The binder covers a broad surface of helices and loops, with both hydrophobic and acidic patches, on a methyltransferase domain-containing protein from oysters (Ostreidae).

Target sequence: MASSTTPRALDQLVRDGLSSLVFAFGYQTGIVDAFINVRQPCTAEELSQKAGKKLRYIQEWLGCLVAAGIVTINEEGKYSLPFETNQLKLWGHISTVIPILSQIFPQLQNAVSHEGPEGFWYSEPFLSWINTSHSQEDLDQWSKQFLAPVLKLKPGCKFTILDFGCGYGRHTRAMAKQYPDSKIYAFDMDQVSISYANKVLSKDGPKNIEYLCKRGGQLPDDWSEKFDFIIINDVLHDSFEVDAILEEIKRVIKPDGFAVAFDPAVSSYHRNLINDKEAQLHLPFSLFTCLPTSSINSSKEGLGIGWGYERRKQKIEDHGFRVVQVGDKDIDTIQEGIVFQKL

Starting design, a 94-residue minibinder with three helices: FFPRGGQPLRLAHRAVKRLDAAVDAKDPAEAEKLIAKIEELFQKSEDVLQRLADDAAASGSDDDGGGGTMQHAYLTTMHQNNQADYAAIMARYR

Structure prediction before any mutation:
């Protein structure tokens, strides 16, 4: 990567956007999967047959990606998609958000206008995309490698855990499987998500989960000082009630309990975003979804991912929490997870 | 995607950006400190990637064709980008 304070070429930006949409189309329609499964250089006819798609459209699709340098063609006129399968699956899936954001575009046009609504809730396609992006293996790995160190902050192995903002409950189930002697309460304000978690995904699943649907600022009155650990996974930057949420977290956490908030590790300060590949990936999502969702009750500024780590940390501290420092102090400490406890 | 627990990889990314600035500022004391730290973080990053690969193998993955978790693929890309950026800066520094 070149060190650059030079603005990008706008023509390259547009070409990359068009090619990304073509790649997303191929992934979503099964053309990329067919290409992977051929496992050797192939003709357009062979790819057409494998994918079950019309030859003329396959020919045009191939042309787009040859021109973009994504598909190669050899001296025999045969095509290859020269990337590892796991890379194609990862970036293929991520790219399919592009048509979803395109569907949101008119709603965002309305919301940015002074005459429009303050914000708006997640689209169903986006919510589905987010909640189905991870395999069970991804979620089990997250629990073993990334959550487990947080749970070691207290001695013991039998905890009462709150999953605040559990969505479909996929992370919840991974935690419950790994910690079968712990009790997990899983809360979300979205009734569709909780119905799915409780009725569809809980079949034959772990039995140490209790699901609850209620507005995001109010947990049961009898939950004061109940939880050893509170997991807040992708909630704060999307919340339109962040102050109320943090006060409820303070009420329900035990005096010796810990909370962890996971949000994308993006700086609050735009000067820190120059050439930041994580910000390049996350902030477009935020503009179209996280900022509008967090703006719904907009007596305050909306949040989104652009609210950023530094402002998120300060908000947590302003509510009477101490942030537990993890990581290397000699280097920028922007982190995805903020671990905190009551003062 | 919302990667979790990629701490050494994120620290390496930030340290590489700091090295770029130190090289541009012609500050060899800061640059040499950062070089040592970056190489340590690259080793820790490779350890993370190896643990993710080992977990996939131990789980009895149904992947016969070169799968792996999307988390592993994402962090692999991040590590490769960090290494490429570091190499470009080191070519300027030397």
């Amino acid at each position: 990567m070149a060190s650059s304070t030079t603005p990008r070429a706008l023509d390259q930006l547009v070409r990359d956007g068009l090619s990304s949409l073509v790649f997303a189309f191929g992934y979503q329609t099964g053309i990329v999967d067919a290409f992977i499964n051929v496992r050797q250089p192939c003709t357009a006819e062979e790819l057409s047959q494998k994918a079950g798609k019309k030859l003329r459209y396959i020919q045009e699709w191939l042309g787009c990606l040859v021109a973009a340098g994504i598909v190669t063609i050899n001296e025999e006129g045969k095509y290859s998609l020269p990337f590892e399968t796991n890379q194609l699956k990862l970036w293929g899936h991520i790219s399919t958000v592009i048509p979803i954001l395109s569907q949101i575009f008119p709603q965002l046009q309305n919301a940015v206008s002074h005459e429009g609504p303050e914000g708006f809730w997640y689209s169903e396609p986006f919510l589905s995309w987010i909640n189905t992006s991870h395999s069970q293996e991804d979620l089990d790995q997250w629990s073993k490698q990334f959550l487990a160190p947080v749970l070691k902050l207290k001695p013991g192995c039998k905890f009462t855990i709150l999953d605040f903002g559990c969505g479909y409950g996929r992370h919840t189930r991974a935690m419950a499987k790994q910690y079968p002697d712990s009790k997990i309460y899983a809360f979300d304000m979205d009734q569709v998500s909780i119905s799915y978690a409780n009725k569809v995904l809980s079949k034959d699943g772990p039995k140490n989960i209790e699901y609850l649907c209620k507005r995001g600022g109010q947990l049961p009155d009898d939950w004061s000082e109940k939880f050893d650990f509170i997991i807040i996974n992708d909630v704060l930057h999307d919340s339109f009630e962040v102050d109320a949420i943090l006060e409820e977290i303070k009420r329900v956490i035990k005096p010796d309990g810990f909370a962890v908030a996971f949000d994308p590790a993006v700086s609050s300060y735009h000067r820190n975003l120059i050439n930041d590949k994580e910000a390049q990936l996350h902030l477009p999502f935020s503009l179209f979804t996280c900022l509008p969702t967090s703006s719904i009750n907009s007596s305050k500024e909306g949040l989104g991912i652009g609210w950023g780590y530094e402002r998120r940390k300060q908000k947590i501290e302003d509510h009477g929490f101490r942030v537990v420092q993890v990581g290397d102090k000699d280097i920028d400490t922007i982190q995805e997870g903020i671990v905190f406890q009551k003062l | 995607f919302f990667p979790r627990g990629g701490q050494p990889l994120r620290l390496a990314h930030r340290a590489v950006k700091r090295l770029d600035a130190a090289v541009d500022a012609k500050d060899p004391a800061e640059a040499e400190k950062l070089i040592a730290k970056i190489e340590e973080l690259f080793q820790k990053s490779e350890d993370v990637l190896q643990r993710l690969a080992d977990d996939a193998a131990a789980s009895g993955s149904d992947d016969d064709g070169g799968g792996g978790t999307m988390q592993h693929a994402y962090l692999t890309t991040m590590h490769q980008n960090n290494q490429a950026d570091y190499a470009a800066i080191m070519a300027r520094y030397r």

Every structure and binding effect described here is a computational prediction, not a measurement. Swapped residues always belong to the binder, and the partners they touch belong to the target.

The first candidate is F1→L + R4→Y, in the N-terminal loop. F1 rests on target H93, I94 and S133, while R4 pairs with D234. The candidate is predicted to engage the target about as tightly as the start, which remains the working design. L1 reaches a patch around W129, I130 and F285, but Y4 loses the salt bridge, so the effects may cancel.

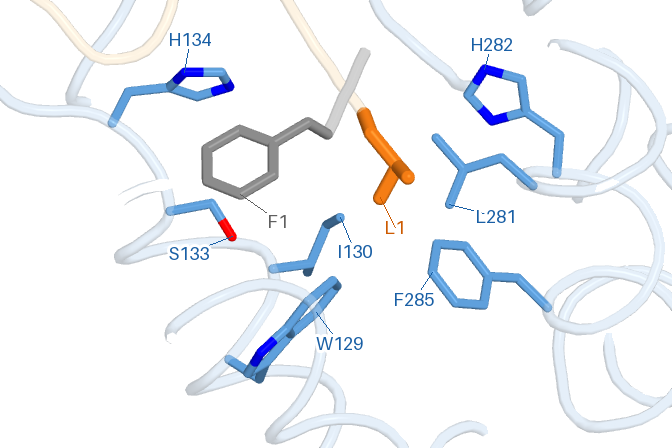
F1→L near target W129, I130 and F285, with the old side chain gray, the new one orange and target residues blue. Each close-up shows one of several predicted models, with close polar atoms joined by dashes; only those that persist from model to model count as bonds in the text.

F1→I + S59→R replaces the same phenylalanine and a helix 2 serine that grazes target E137. The pair is expected to strengthen the complex and is kept. I1 contacts W129, I130 and F285, and R59 forms a salt bridge with E137. Either hydrophobic fit or charge pairing could account for the gain.

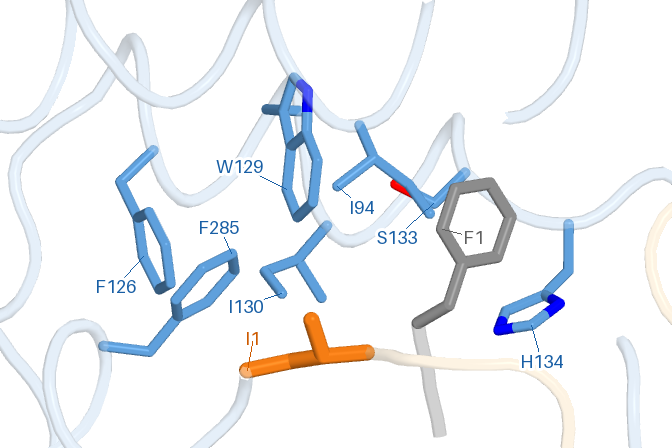
F1→I beside target W129, I130, H134 and F285.

In Q7→Y + A73→T, helix 1's Q7 lies loosely against target G327, and helix 3's A73 sits on N86 and L90. The predicted call is reduced binding. Y7 hydrogen-bonds to the D328 backbone, but T73 loses a backbone bond to Q87, perhaps because a branched residue fits this helical site poorly.

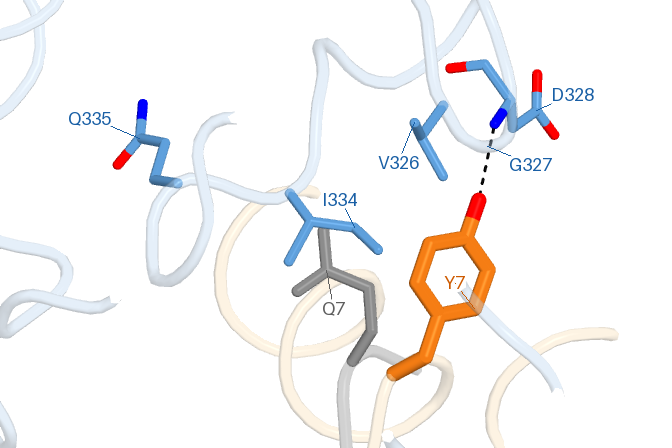
Q7→Y with target G327, D328 and Q335.

I1→M + R59→S alters the isoleucine on target W129, I130 and F285 and the arginine paired with E137. The computed result is poorer binding. The methionine misses I130, and S59 has no stable partner. Either loss could be responsible.

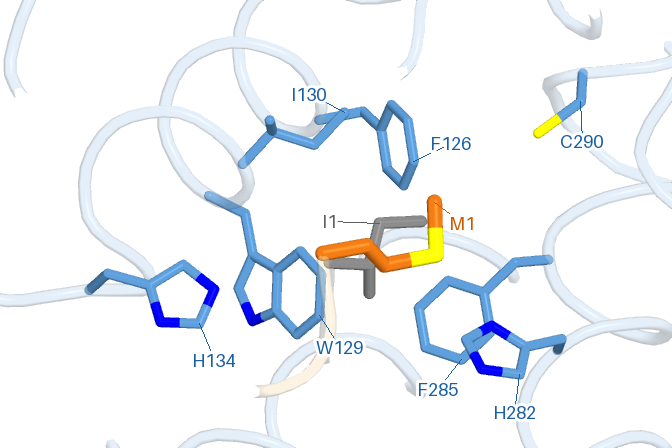
I1→M among target W129, I130 and F285.

F2→V + P3→F + V48→L + G66→R changes F2, nestled against target I94, L281, H282 and F285, along with P3 on H134, V48 on F146 and an unengaged glycine. The modelled complex appears less stable than the working design's. V2 shifts to W129 and F3 adds L90, while L48 and R66 find no lasting contact. Vacating the phenylalanine's site is a plausible cost.

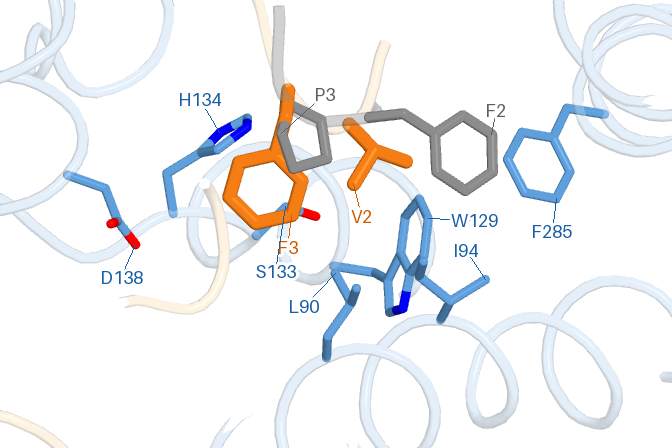
F2→V + P3→F near target L90, I94, W129 and H134.

F2→L + A15→I + D20→G + D55→E involves that same F2, A15 on target I331, D20 near S4, and D55, which bonds to Q141 and K144. This binder is predicted to engage less tightly than the working design. I15 keeps I331, but L2 misses F285, E55 only brushes its partners, and G20 is unengaged. Glycine may also loosen helix 1.

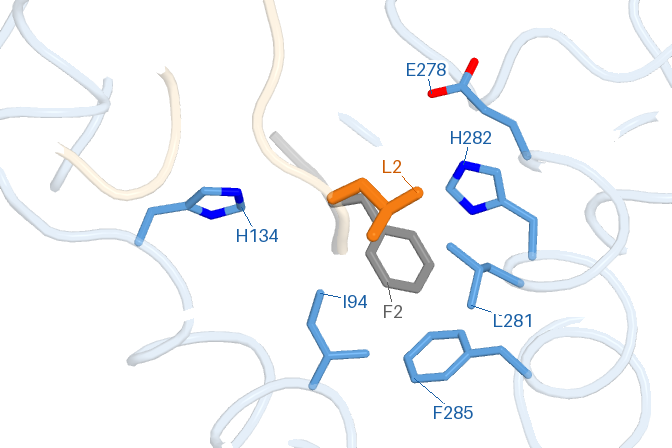
F2→L beside target I94, L281, H282 and F285.

In K17→L + D20→N + S61→L + Q71→L, K17 pairs with target D276, D20 grazes S4, S61 is free and Q71 touches F146. The swaps are expected to strengthen the complex, and all four carry forward. L71 spreads across Q141, W142 and F146, L61 meets E137, and N20 meets target M1. L17 stays on N275 and D276. Added nonpolar burial probably outweighs the lysine's lost polar bonds, though no swap is isolated.

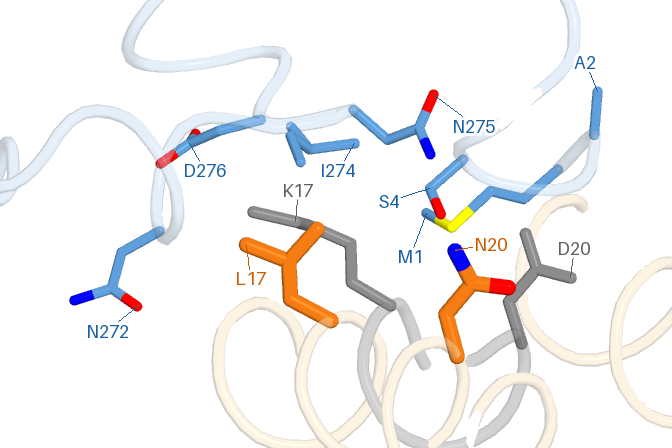
K17→L + D20→N with target M1, N275 and D276.

G6→E + R18→V + A73→I + Y74→Q changes two marginal contacts, plus A73 on target Q87 and Y74, which lies against L90, W91 and L281 and hydrogen-bonds to E278. The prediction is reduced binding. E6 and V18 engage little or nothing, I73 loses Q87, and Q74 retains only L90. Glutamine probably cannot replace the ring's broad face.

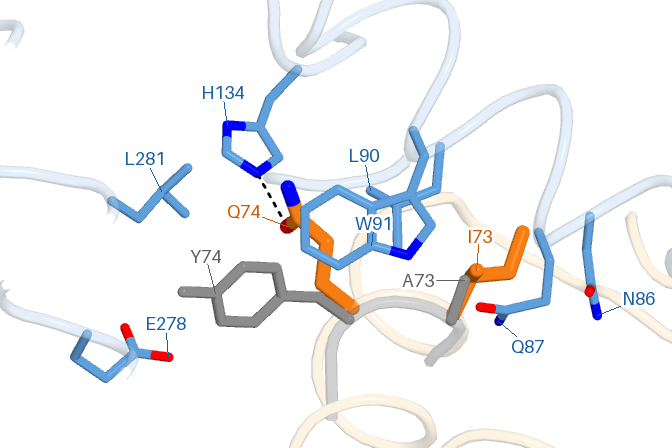
Y74→Q + A73→I near target Q87, L90, W91 and E278.

Q7→R + K33→R replaces a glutamine skimming target G327 and Q335 and an unengaged helix 2 lysine. The computed result is improved binding, and this becomes the working design. R7 hydrogen-bonds to Q335 and the G327 backbone, and R33 to the D330 backbone. Arginine's reach and multiple hydrogen-bond donors seem to suit this acidic loop.

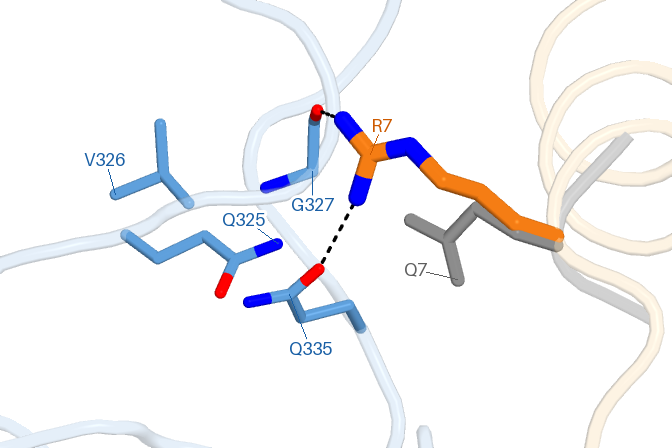
Q7→R beside target G327 and Q335.

I1→K + R7→H changes I1, now on target I130 and H134, and the arginine bonded to G327 and Q335. The modelled complex appears about as stable as before, so the working design stands. K1 keeps I130 and pairs with D238, possibly offsetting the hydrogen bonds that H7 lacks.

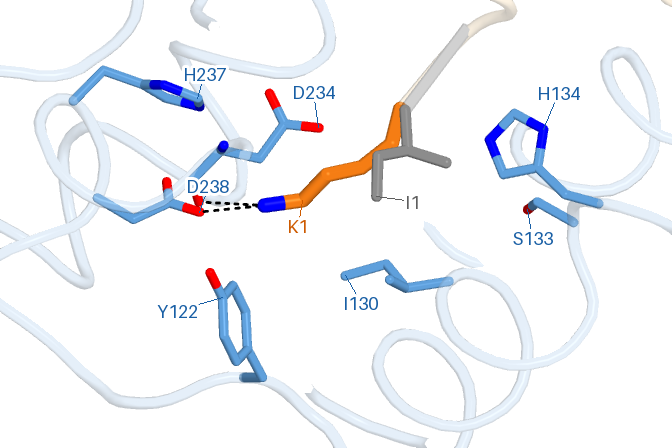
I1→K near target I130, D234 and D238.

In G5→Y + V16→F, the G5 backbone bonds to target E336, and V16 grazes target M1. The binder is predicted to engage far less tightly than the working design. Y5 lodges against W142, F146 and F262, while F16 has no steady partner. Binder R7 loses its hydrogen bonds and R10 its salt bridge to E278, suggesting that the added bulk displaces helix 1.

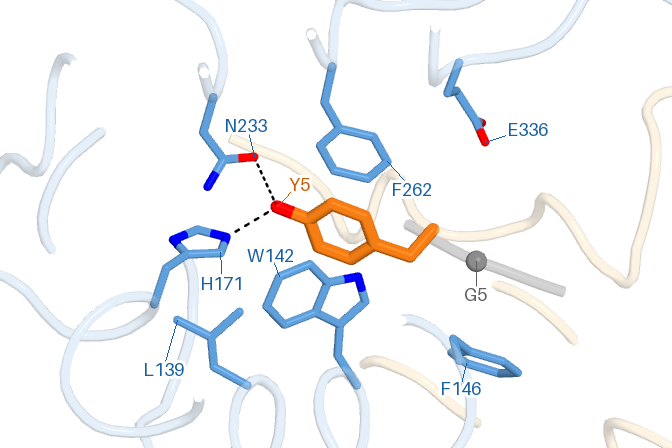
G5→Y among target W142, F146, F262 and E336.

R7→Q + N20→A shortens the side chains touching target G327 and Q335, and target M1, respectively. It is expected to leave binding essentially unchanged and is not adopted. Q7 keeps only glancing contact and A20 none. The contacts do not readily explain this tolerance, although binder R4 and L11 gain some packing.

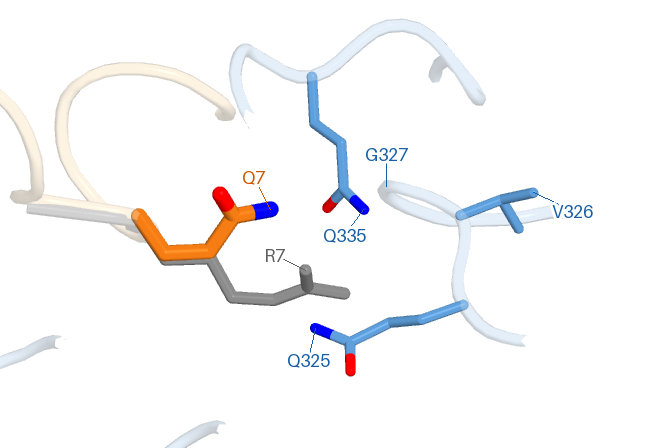
R7→Q with target G327 and Q335.

I1→P + K37→H + G67→K + Y74→D alters I1 on target I130 and H134, K37 on I331, G67 near N86, and Y74 on the W91 patch. The predicted call is greatly reduced binding. H37 keeps I331 and K67 pairs with E84, but P1 scarcely engages and D74 holds only L90. Placing a carboxylate near hydrophobic residues and target E278 is probably costly.

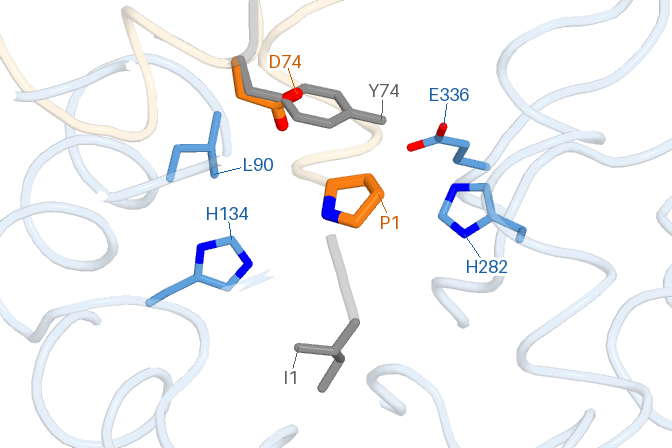
I1→P + Y74→D near target L90, H134 and H282, with the old binder laid onto the new pose.

In R4→Y + R7→H + H72→S + M78→K, R4 pairs with target D234, R7 bonds to G327 and Q335, H72 skims N86, and M78 touches E278. The computed result is poorer binding. Y4 trades the salt bridge for a hydrogen bond, H7 moves to F146, S72 stays marginal and K78 pairs with E278. Binder F2 slips off I94, L281 and H282, so a rearranged N-terminal loop may be responsible.

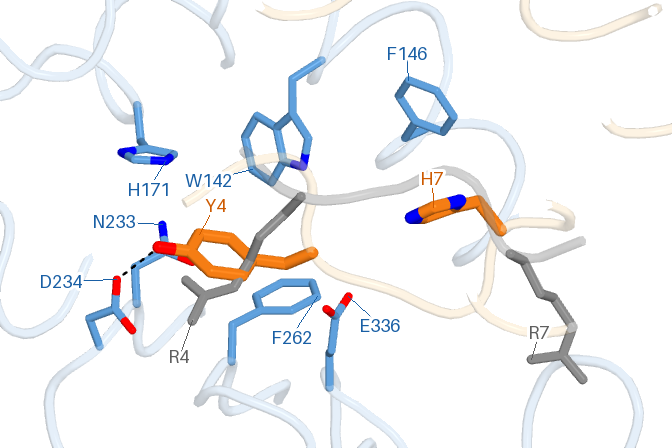
R4→Y + R7→H beside target F146, D234 and F262.

F2→I + D55→M + A56→L + Y74→F changes the two rings touching target L281, along with D55, paired with K144, and A56 near Q141. The modelled complex appears less stable than the working design's. I2 loses I94 and F285, M55 loses the aspartate's polar bonds, and L56 stays peripheral. F74 keeps its hydrophobic partners but cannot hydrogen-bond to E278. Any of these losses could contribute.

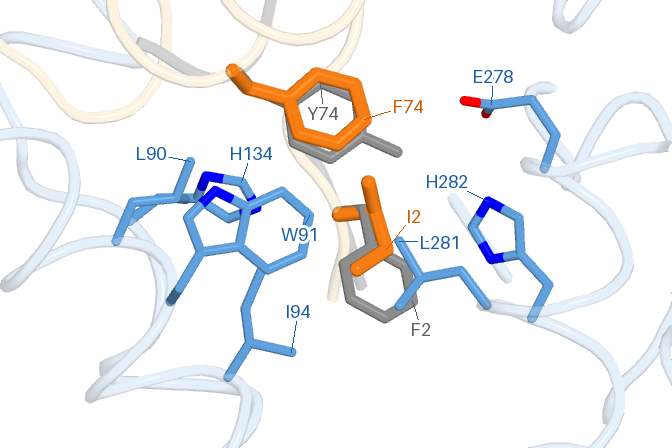
Y74→F + F2→I near target W91, I94, E278 and L281.

I1→M + N20→D replaces the residues on target I130 and H134, and on target M1. The binder is predicted to engage about as tightly as the working design, which is retained. The new methionine contacts I130, F285 and I305, and D20 hydrogen-bonds to N275. This hints that the earlier setback with I1→M came from R59→S, although the backgrounds differ.

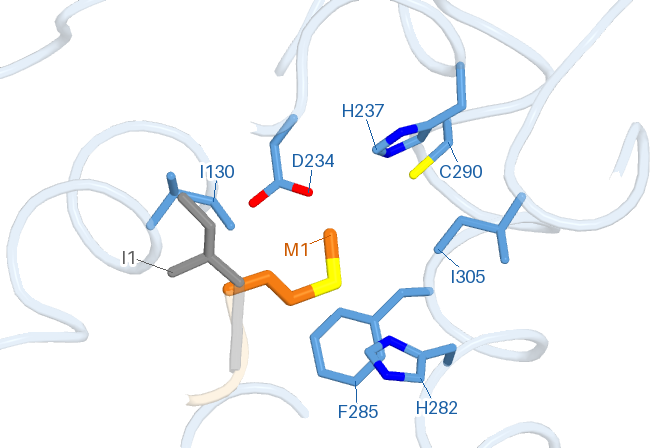
I1→M among target I130, D234, F285 and I305.

In G6→P + R7→A + L17→M + Y74→F, G6 grazes target F146, R7 bonds to G327 and Q335, L17 covers N275 and D276, and Y74 bonds to E278. The set is expected to weaken the complex. P6 settles on F146, but A7 disengages, M17 keeps only D276, and F74 again lacks the E278 bond. That recurrence suggests a role for the tyrosine hydroxyl without isolating it.

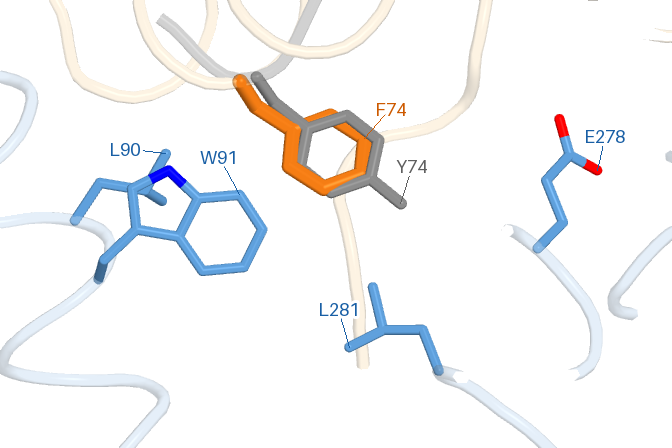
Y74→F with target L90, W91, E278 and L281.

The best design overall carries F1→I + Q7→R + K17→L + D20→N + K33→R + S59→R + S61→L + Q71→L. It is predicted to bind far better than the start, and its interface is modelled with confidence.

Final sequence: IFPRGGRPLRLAHRAVLRLNAAVDAKDPAEAERLIAKIEELFQKSEDVLQRLADDAAARGLDDDGGGGTMLHAYLTTMHQNNQADYAAIMARYR

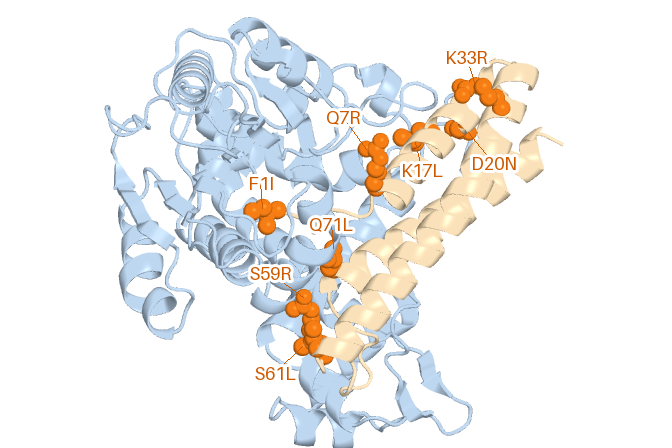
The whole final complex, with the target pale blue, the binder pale orange and side chains that differ from the start as orange spheres.

The predictions favor two aromatic anchors on the binder: F2 against target I94, L281, H282 and F285, and Y74 against L90 and W91 with its hydroxyl on E278. Every candidate replacing either fares worse, though always alongside other swaps. They also favor leucine at binder position 71 against target W142 and F146, and complementary charges, with binder R4 on D234, R10 on E278 and E336, and D55 on K144.

Binder position 1 accepts isoleucine, methionine or lysine in the combinations tried. Arginines at 7 and 33 are favored together, although R7 can be replaced without clear predicted cost. R59 arrives with a gain but ends up near like-charged target K144, so its lasting value is uncertain. The predictions argue against added bulk at binder positions 5 and 16 together, branched residues at 73, and sacrificing either aromatic anchor for new contacts elsewhere.